The target was an ANTAR domain-containing protein from Streptomyces. Its site combined a nonpolar patch on helices with charged side chains and neighbouring loops, and the binder was a nanobody.

Target sequence: MALSGLSGCPSLEPLSVTDLAQDVRRLCAENERLQRALTADAVRNQAVGVLAVLGRVTAEDACRVLREVAQRTGTGLDDLAAGVVRFAQGGDLPDEELGELRRVLDRFTGDARGQEQATTGT

Starting nanobody: EVQLQASGGGLVQPGGSLRLSCAASGISVEKYNVSWYRQAPGKQREVVATILPLGVANYQDSVEGRFTISRDMAKNTVYLQMNSLKPEDTAVYFCNARKPGNPSQNYWGQGTQVTVSS

Backbone model:
């Protein structure tokens, strides 16, 4: 449909309006994705904090513990982290995951800097 | 049904040792904060030692270095090894299991008397 005369003030191109709407949808989706990623990172950091307190280790070592246990149990890192946070809040944690957390933590505290609890067989 | 059975109290001379046991059924001690409390006549009940689910132990200052909390998962039992006992340690000792973050899952054992006589 051709624009004509002065009454032909350009209408918005349907592709131009459609392109903007698609960009808005894409940017909203990316924003939601980034916010979910930030939330997952926060949950991992919360789990590291929980383990640092419960295991009396540094945050760096707690981070290593979390990753190693996830690998040993086949649990996704974010799923394990969420489970650790829920456990600290009164929820349950599967026996396998709890046992692996304890065993791996013992390797970081098993030196017993004043405590002779750790054994090499764990 | 959750039960905590505390035992091992008795009469001992100053400097002696005792080991208290808290045998649990109906819960796994690994999933709970397990504490020993004590209450001397005319005093408030106080926490003496706690072992957390991941094995970390915390102690009241007055017993640190003398008392050791431990557990045996195969027996589902928590112990308090009490060494270098003093008359001030005389009290009824109670075990307690509390689910982290869930105050409604809080269980008490019956007390066991510890007497340190000079």
């Amino acid at each position: 449909m051709a624009l004509s005369g002065l009454s032909g003030c350009p209408s918005l191109e349907p592709l131009s309006v459609t392109d903007l709407a698609q960009d808005v949808r894409r940017l909203c989706a990316e924003n939601e994705r980034l916010q979910r990623a930030l939330t997952a990172d926060a949950v991992r950091n919360q789990a590291v904090g929980v383990l640092a307190v419960l295991g009396r280790v540094t945050a760096e070592d707690a981070c290593r513990v979390l990753r190693e246990v996830a690998q040993r149990t086949g649990t996704g890192l974010d799923d394990l982290a969420a489970g650790v946070v829920r456990f600290a809040q009164g929820g349950d944690l599967p026996d396998e995951e709890l046992g692996e957390l304890r065993r791996v933590l013992d390797r970081f505290t098993g030196d017993a800097r004043g405590q002779e609890q750790a054994t090499t067989g764990t | 049904e959750v039960q905590l059975q505390a035992s091992g109290g008795g009469l001992v001379q100053p400097g002696g040792s005792l080991r208290l046991s808290c045998a649990a059924s109906g819960i796994s001690v690994e999933k709970y904060n397990v504490s020993w409390y004590r209450q001397a006549p005319g005093k408030q009940r106080e926490v003496v030692a706690t072992i957390l689910p991941l094995g970390v132990a915390n102690y009241q200052d007055s017993v640190e270095g003398r008392f050791t909390i431990s557990r045996d998962m195969a027996k589902n039992t928590v112990y308090l090894q009490m060494n270098s006992l003093k008359p001030e340690d005389t009290a009824v000792y109670f075990c307690n299991a509390r689910k982290p973050g869930n105050p409604s899952q809080n269980y008490w054992g019956q007390g066991t008397q510890v007497t340190v006589s000079s």

All structures and binding effects here were model predictions, and experiments might show something different. Residues are numbered sequentially along each chain, without an antibody numbering scheme.

Initially, the binder's first loop, CDR1, paired Glu30 with target Arg102 and Lys31 with target Asp92 and Asp95. CDR2 lay against target Leu54, Arg56, Phe87 and Leu105, while CDR3 hydrogen-bonded to the target backbone at Gly90 and Gly91.

## Positions 31 and 102

For the mutant carrying lysine 31 to tryptophan and asparagine 102 to threonine, predicted affinity declined sharply. Binder Lys31 had formed salt bridges with target Asp92 and Asp95, whereas binder Asn102 had only grazed target Gly90. The mutant could not be placed reliably, so losing the positive charge was a plausible but unproven cause.

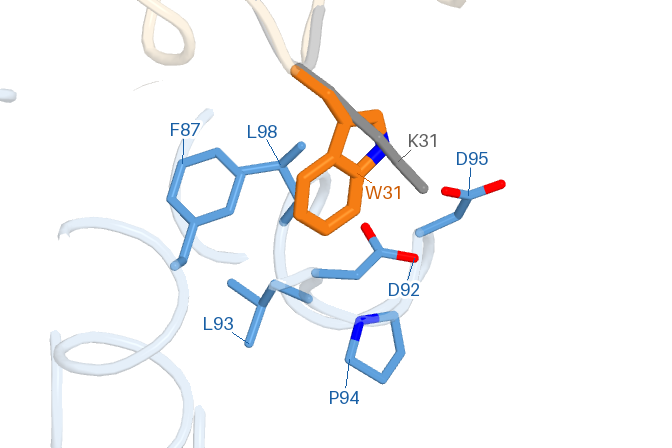
Lysine 31 to tryptophan, overlaid on the earlier pose, with the old side chain gray, the new one orange and target residues, including Asp92 and Asp95, blue. Throughout, dashed lines are the polar contacts of just the one model drawn; a bond that most other predictions lack is treated as absent in the text.

## Positions 55 and 58

The binder was altered by glycine 55 to serine and asparagine 58 to aspartate. Its predicted grip loosened greatly. Binder Gly55 had made no lasting contact, and Asn58 had hydrogen-bonded to target Arg56. No dependable structure emerged to explain the loss.

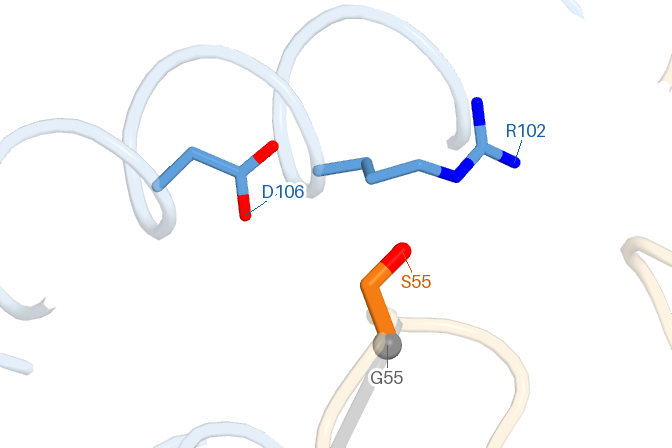
Glycine 55 to serine, with target Arg102 and Asp106.

## Positions 54 and 56

In the mutant with leucine 54 to phenylalanine and valine 56 to serine, the modelled interaction was much weakened. Binder Leu54 had rested against target Leu54, Arg102 and Leu105, and binder Val56 against target Leu54, Gly55 and Arg56. A small polar serine may have sacrificed packing, but the new arrangement was uncertain.

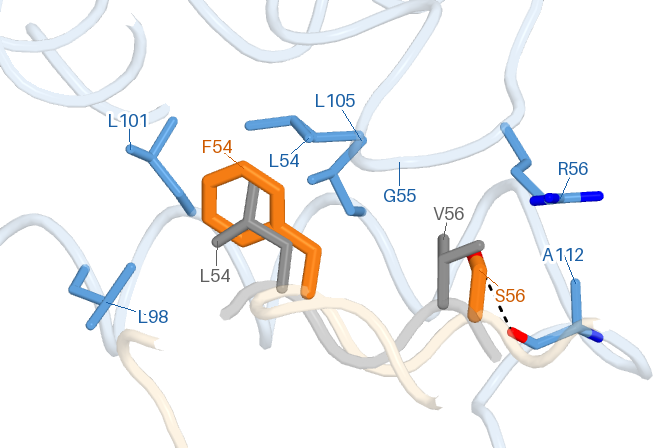
Leucine 54 to phenylalanine and valine 56 to serine, with target Leu54, Arg56 and Leu105.

## Positions 31 and 54

With lysine 31 to serine and leucine 54 to phenylalanine, predicted affinity declined. Serine could not reproduce the lysine's salt bridges to target Asp92 and Asp95, which may have mattered. The complex was again poorly defined, and phenylalanine's own effect remained entangled with another mutation.

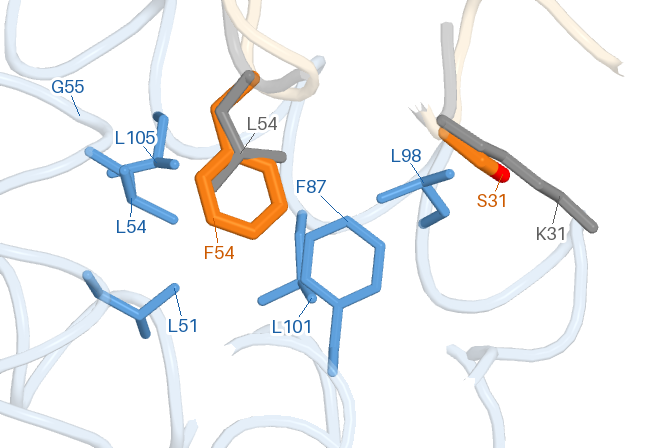
Leucine 54 to phenylalanine and lysine 31 to serine, with target Phe87, Leu98 and Leu105.

## Positions 52 and 58

The binder received leucine 52 to asparagine and asparagine 58 to aspartate. Its predicted grip tightened greatly, and this mutant replaced the starting nanobody as the working design.

Binder Leu52 had hardly reached target Leu54, but Asn52 hydrogen-bonded to that residue's backbone. Binder Asp58 turned a hydrogen bond with target Arg56 into a salt bridge, pairing opposite charges. These gains apparently outweighed lost packing between binder Leu54 and target Arg102, though their shares could not be separated.

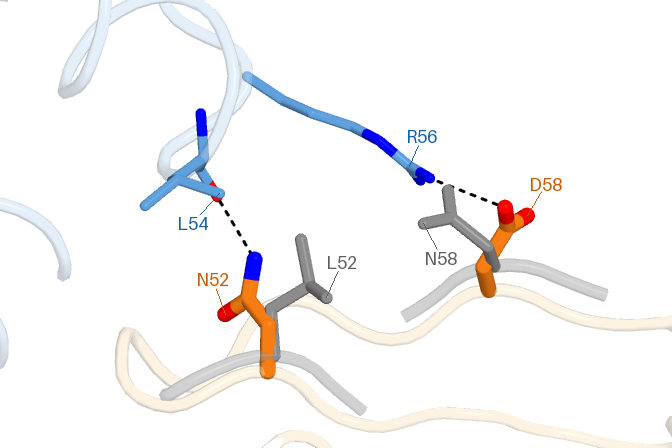
Asparagine 58 to aspartate and leucine 52 to asparagine, with target Leu54 and Arg56.

## Positions 54 and 58

In the mutant with leucine 54 to methionine and aspartate 58 to asparagine, the computed interaction was weakened. Binder Met54 kept the contacts with target Leu54 and Leu105 and added Leu101, while the salt bridge to target Arg56 reverted to a hydrogen bond. This suggested that the charge was useful, although methionine could also have contributed to the decline.

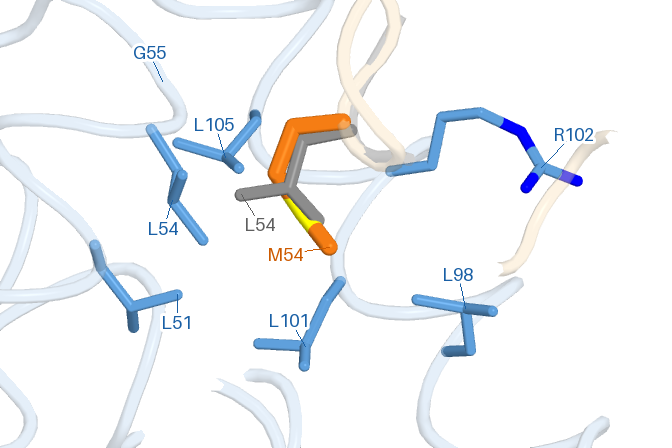
Leucine 54 to methionine, with target Leu54, Leu101 and Leu105.

## Positions 53 and 57

For proline 53 to serine together with alanine 57 to isoleucine, predicted affinity fell steeply. Binder Pro53 had leaned on target Phe87, and the backbone of binder Ala57 had hydrogen-bonded to target Arg56. Removing a rigid proline or adding a branched side chain might have reshaped CDR2, but no trustworthy pose was available to check.

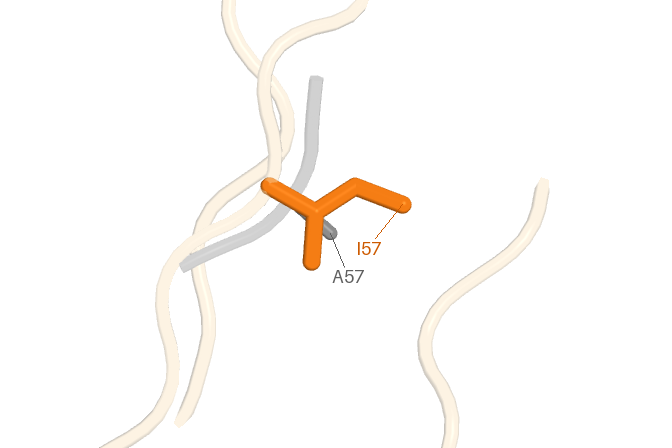
Alanine 57 to isoleucine, overlaid on the earlier pose, with no target residue near enough to draw.

## Position 31

The binder was altered by lysine 31 to tyrosine alone. Its modelled hold loosened greatly. Tyrosine hydrogen-bonded to the side chain and backbone of target Asp95 and lay against Asp95 and Leu98. However, the salt bridges to target Asp92 and Asp95 disappeared, as did a hydrogen bond from binder Lys99 to target Gly90. Neutral contacts seemed a poor substitute for a positive charge beside these acidic residues.

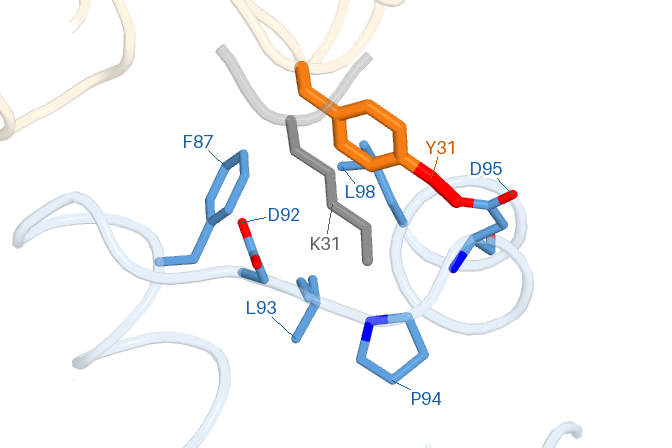
Lysine 31 to tyrosine, with target Asp92, Asp95 and Leu98.

## Positions 56 and 99

In the mutant with valine 56 to methionine and lysine 99 to glutamate, the predicted interaction was much weakened. Binder Val56 had touched target Gly55 and Arg56, and binder Lys99 had donated hydrogen bonds to the backbone of target Gly90 and Gly91. Glutamate's carboxylate could not donate those bonds, and methionine needed more room, but without a reliable structure either explanation remained tentative.

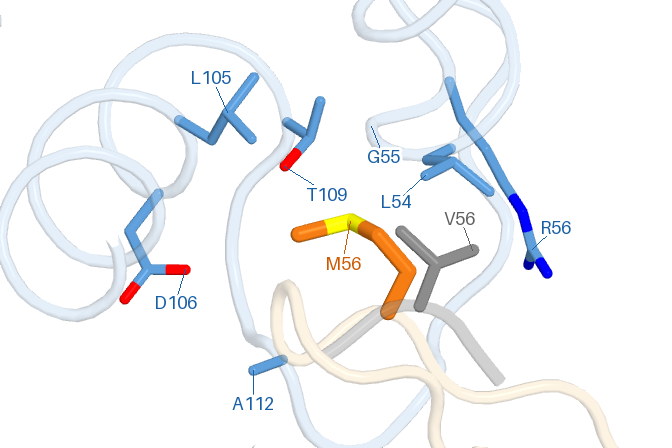
Valine 56 to methionine, with target Leu54, Gly55 and Arg56.

## Position 54

For leucine 54 to phenylalanine on its own, predicted affinity improved, and the mutation joined the working design. Where leucine had reached target Leu54 and Leu105, the ring also met Leu51, Phe87, Leu98 and Leu101, and the residue's backbone hydrogen-bonded to target Arg113. Binder Lys31 gained contacts with target Phe87 and the Leu93 backbone.

The larger nonpolar side chain probably filled this hydrophobic pocket more completely. Its earlier losses may therefore have reflected the accompanying mutations, or the absence of binder Asn52 and Asp58.

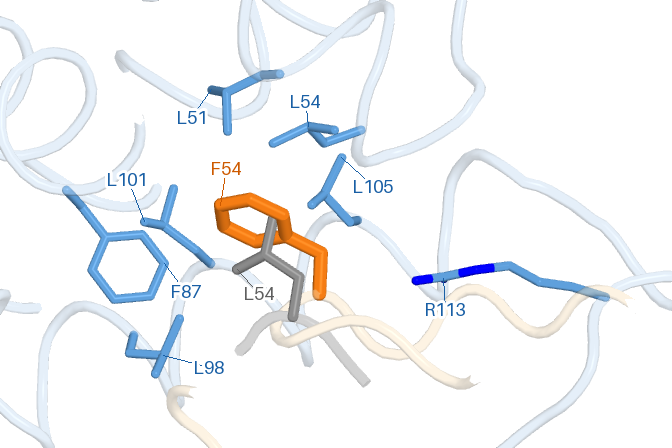
Leucine 54 to phenylalanine, with target Leu51, Leu54, Phe87, Leu98, Leu101 and Leu105.

## Position 53

The binder underwent one mutation, proline 53 to phenylalanine. Its predicted grip slackened severely. The new ring touched target Leu54 and Phe87, but neighbouring binder Phe54 lost its own contact with Phe87. The adjacent rings may have competed for that surface, or the loop may have needed proline's stiffness.

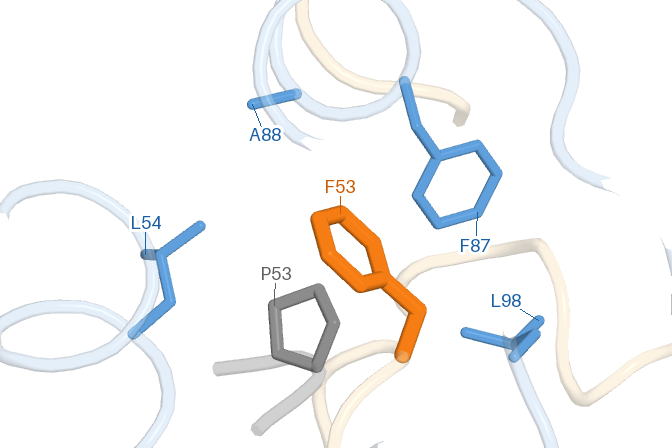
Proline 53 to phenylalanine, with target Leu54 and Phe87.

## Positions 31 and 54 again

With lysine 31 to arginine and phenylalanine 54 to tryptophan, the modelled interaction was weakened. Tryptophan reached the same pocket residues as phenylalanine. Arginine kept the salt bridge to target Asp95 but lost the one to Asp92. Elsewhere, binder Lys99 lost its hydrogen bond to target Gly91, while binder Ala57 gained one to target Arg56. Poorer charge pairing and excess bulk were both possible causes.

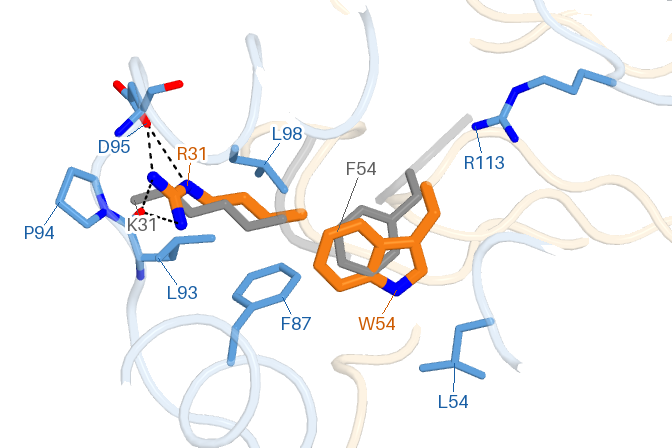
Phenylalanine 54 to tryptophan and lysine 31 to arginine, with target Phe87, Asp95 and Leu98.

## Position 99

For the lysine 99 to tyrosine mutant, predicted affinity held about steady, and the working design kept lysine. Tyrosine retained the hydrogen bond to target Gly91 and traded the one to Gly90 for packing against Phe87, Gly90 and Gly91. Binder Pro100 also reached target Phe87. A positive charge thus seemed dispensable here when other contacts compensated.

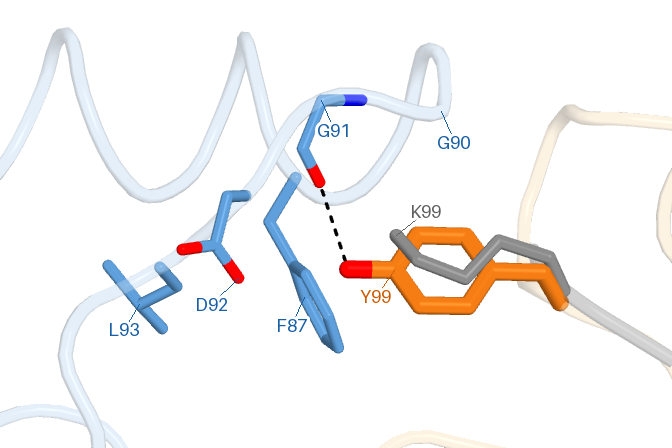
Lysine 99 to tyrosine, with target Phe87, Gly90 and Gly91.

## Positions 30 and 54

The binder was altered by glutamate 30 to aspartate and phenylalanine 54 to tyrosine. Its computed grip loosened greatly. Binder Glu30, though near the like-charged target Asp95, had touched target Leu98 and formed a salt bridge with Arg102. The shorter aspartate might have fallen short, or tyrosine might have buried a polar hydroxyl among the pocket's leucines. The pose was too uncertain to decide.

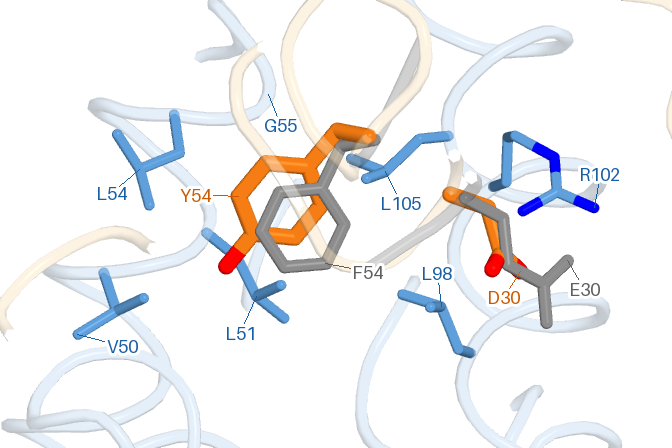
Phenylalanine 54 to tyrosine and glutamate 30 to aspartate, overlaid on the earlier pose, with target Leu51, Leu98 and Arg102.

## Positions 98 and 100

In the mutant with arginine 98 to glutamine and proline 100 to leucine, the predicted interaction was strengthened, and both mutations entered the working design. Binder Leu100 preserved the backbone hydrogen bond with target Gly90 and added packing against target Leu54, Phe87 and Ala88. Covering more nonpolar surface was a likely benefit. Neither residue at binder position 98 made a lasting target contact, but an indirect contribution remained possible.

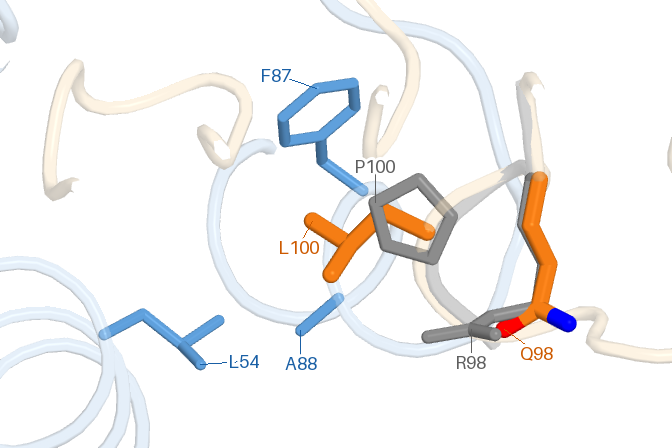
Proline 100 to leucine and arginine 98 to glutamine, with target Leu54, Phe87 and Ala88.

## Positions 56 and 102

For valine 56 to alanine with asparagine 102 to tyrosine, predicted affinity declined. Alanine still touched target Arg56 but no longer Gly55, and tyrosine only brushed target Gln89 and Gly90. Although binder Lys99 gained packing against target Gly90, CDR2 lost its backbone hydrogen bonds to target Ala112, Arg113 and Gly114. That looser attachment may have explained the decline.

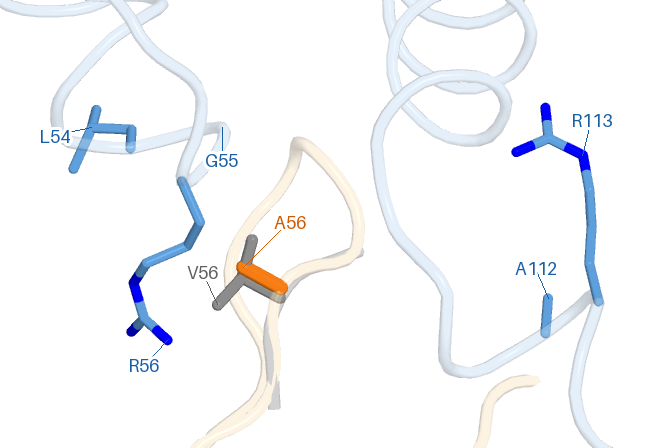
Valine 56 to alanine, with target Gly55, Arg56, Ala112 and Arg113.

## Positions 55 and 56

The binder received glycine 55 to serine and valine 56 to alanine. Its predicted grip stayed much as it was, and neither mutation was kept. Contacts with target Gly55, Ala112, Arg113 and Gly114 were again lost, along with packing between binder Ser70 and target Gln115. This time, binder Ser55 hydrogen-bonded to target Glu116, and binder Pro53 and Met73 engaged target Arg102, perhaps offsetting the losses.

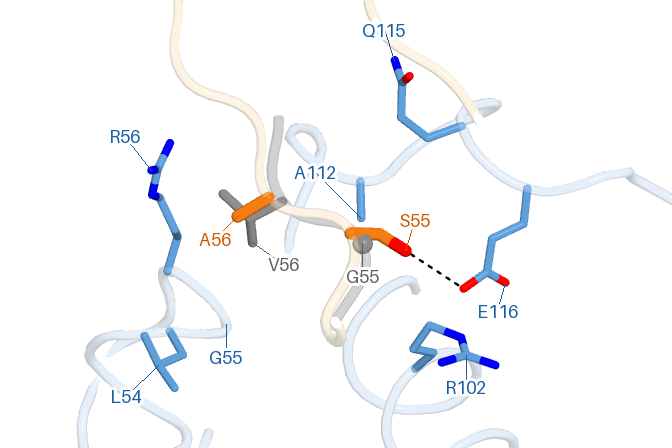
Valine 56 to alanine and glycine 55 to serine, with target Arg56, Arg102 and Glu116.

## The final design

The best design overall was: EVQLQASGGGLVQPGGSLRLSCAASGISVEKYNVSWYRQAPGKQREVVATINPFGVADYQDSVEGRFTISRDMAKNTVYLQMNSLKPEDTAVYFCNAQKLGNPSQNYWGQGTQVTVSS

It carried leucine 52 to asparagine, leucine 54 to phenylalanine, asparagine 58 to aspartate, arginine 98 to glutamine and proline 100 to leucine. Its predicted binding was far better than the starting nanobody's, and its interface was modelled with confidence. The binder's framework also took part, with Ile69, Arg71 and Met73 making backbone hydrogen bonds along the target strand from Gln115 to Gln117.

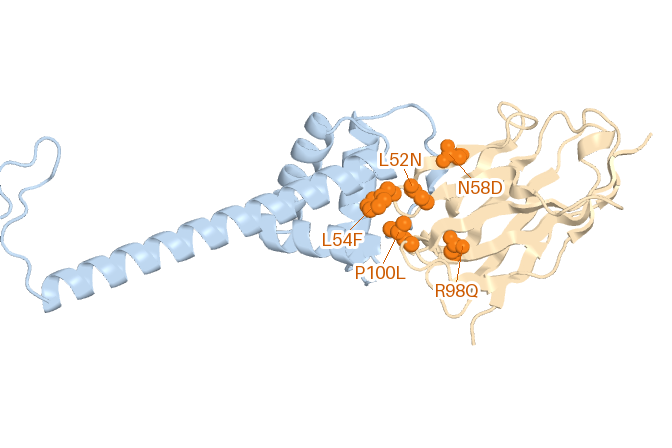
The whole final complex, with the target pale blue, the binder pale orange and side chains that differ from the start as orange spheres.

## What the predictions favored

At the centre, the predictions favored phenylalanine at binder position 54, filling the target's leucine-rich pocket. Around it they favored nonpolar support from binder Pro53, Val56 and probably Leu100, with Asn52 and Lys99 hydrogen-bonding to the target backbone. Tyrosine served about equally well at position 99.

At the rim, they favored complementary charges: binder Lys31 against target Asp92 and Asp95, binder Asp58 against target Arg56, and binder Glu30 against target Arg102. Of these, only Lys31 was tested alone.

The clearest things to avoid were tyrosine at binder position 31 and phenylalanine at 53, which made new contacts at the expense of existing ones. Paired mutations gave less certain warnings against tyrosine or tryptophan at 54, serine or methionine at 56, and a negative charge at 99.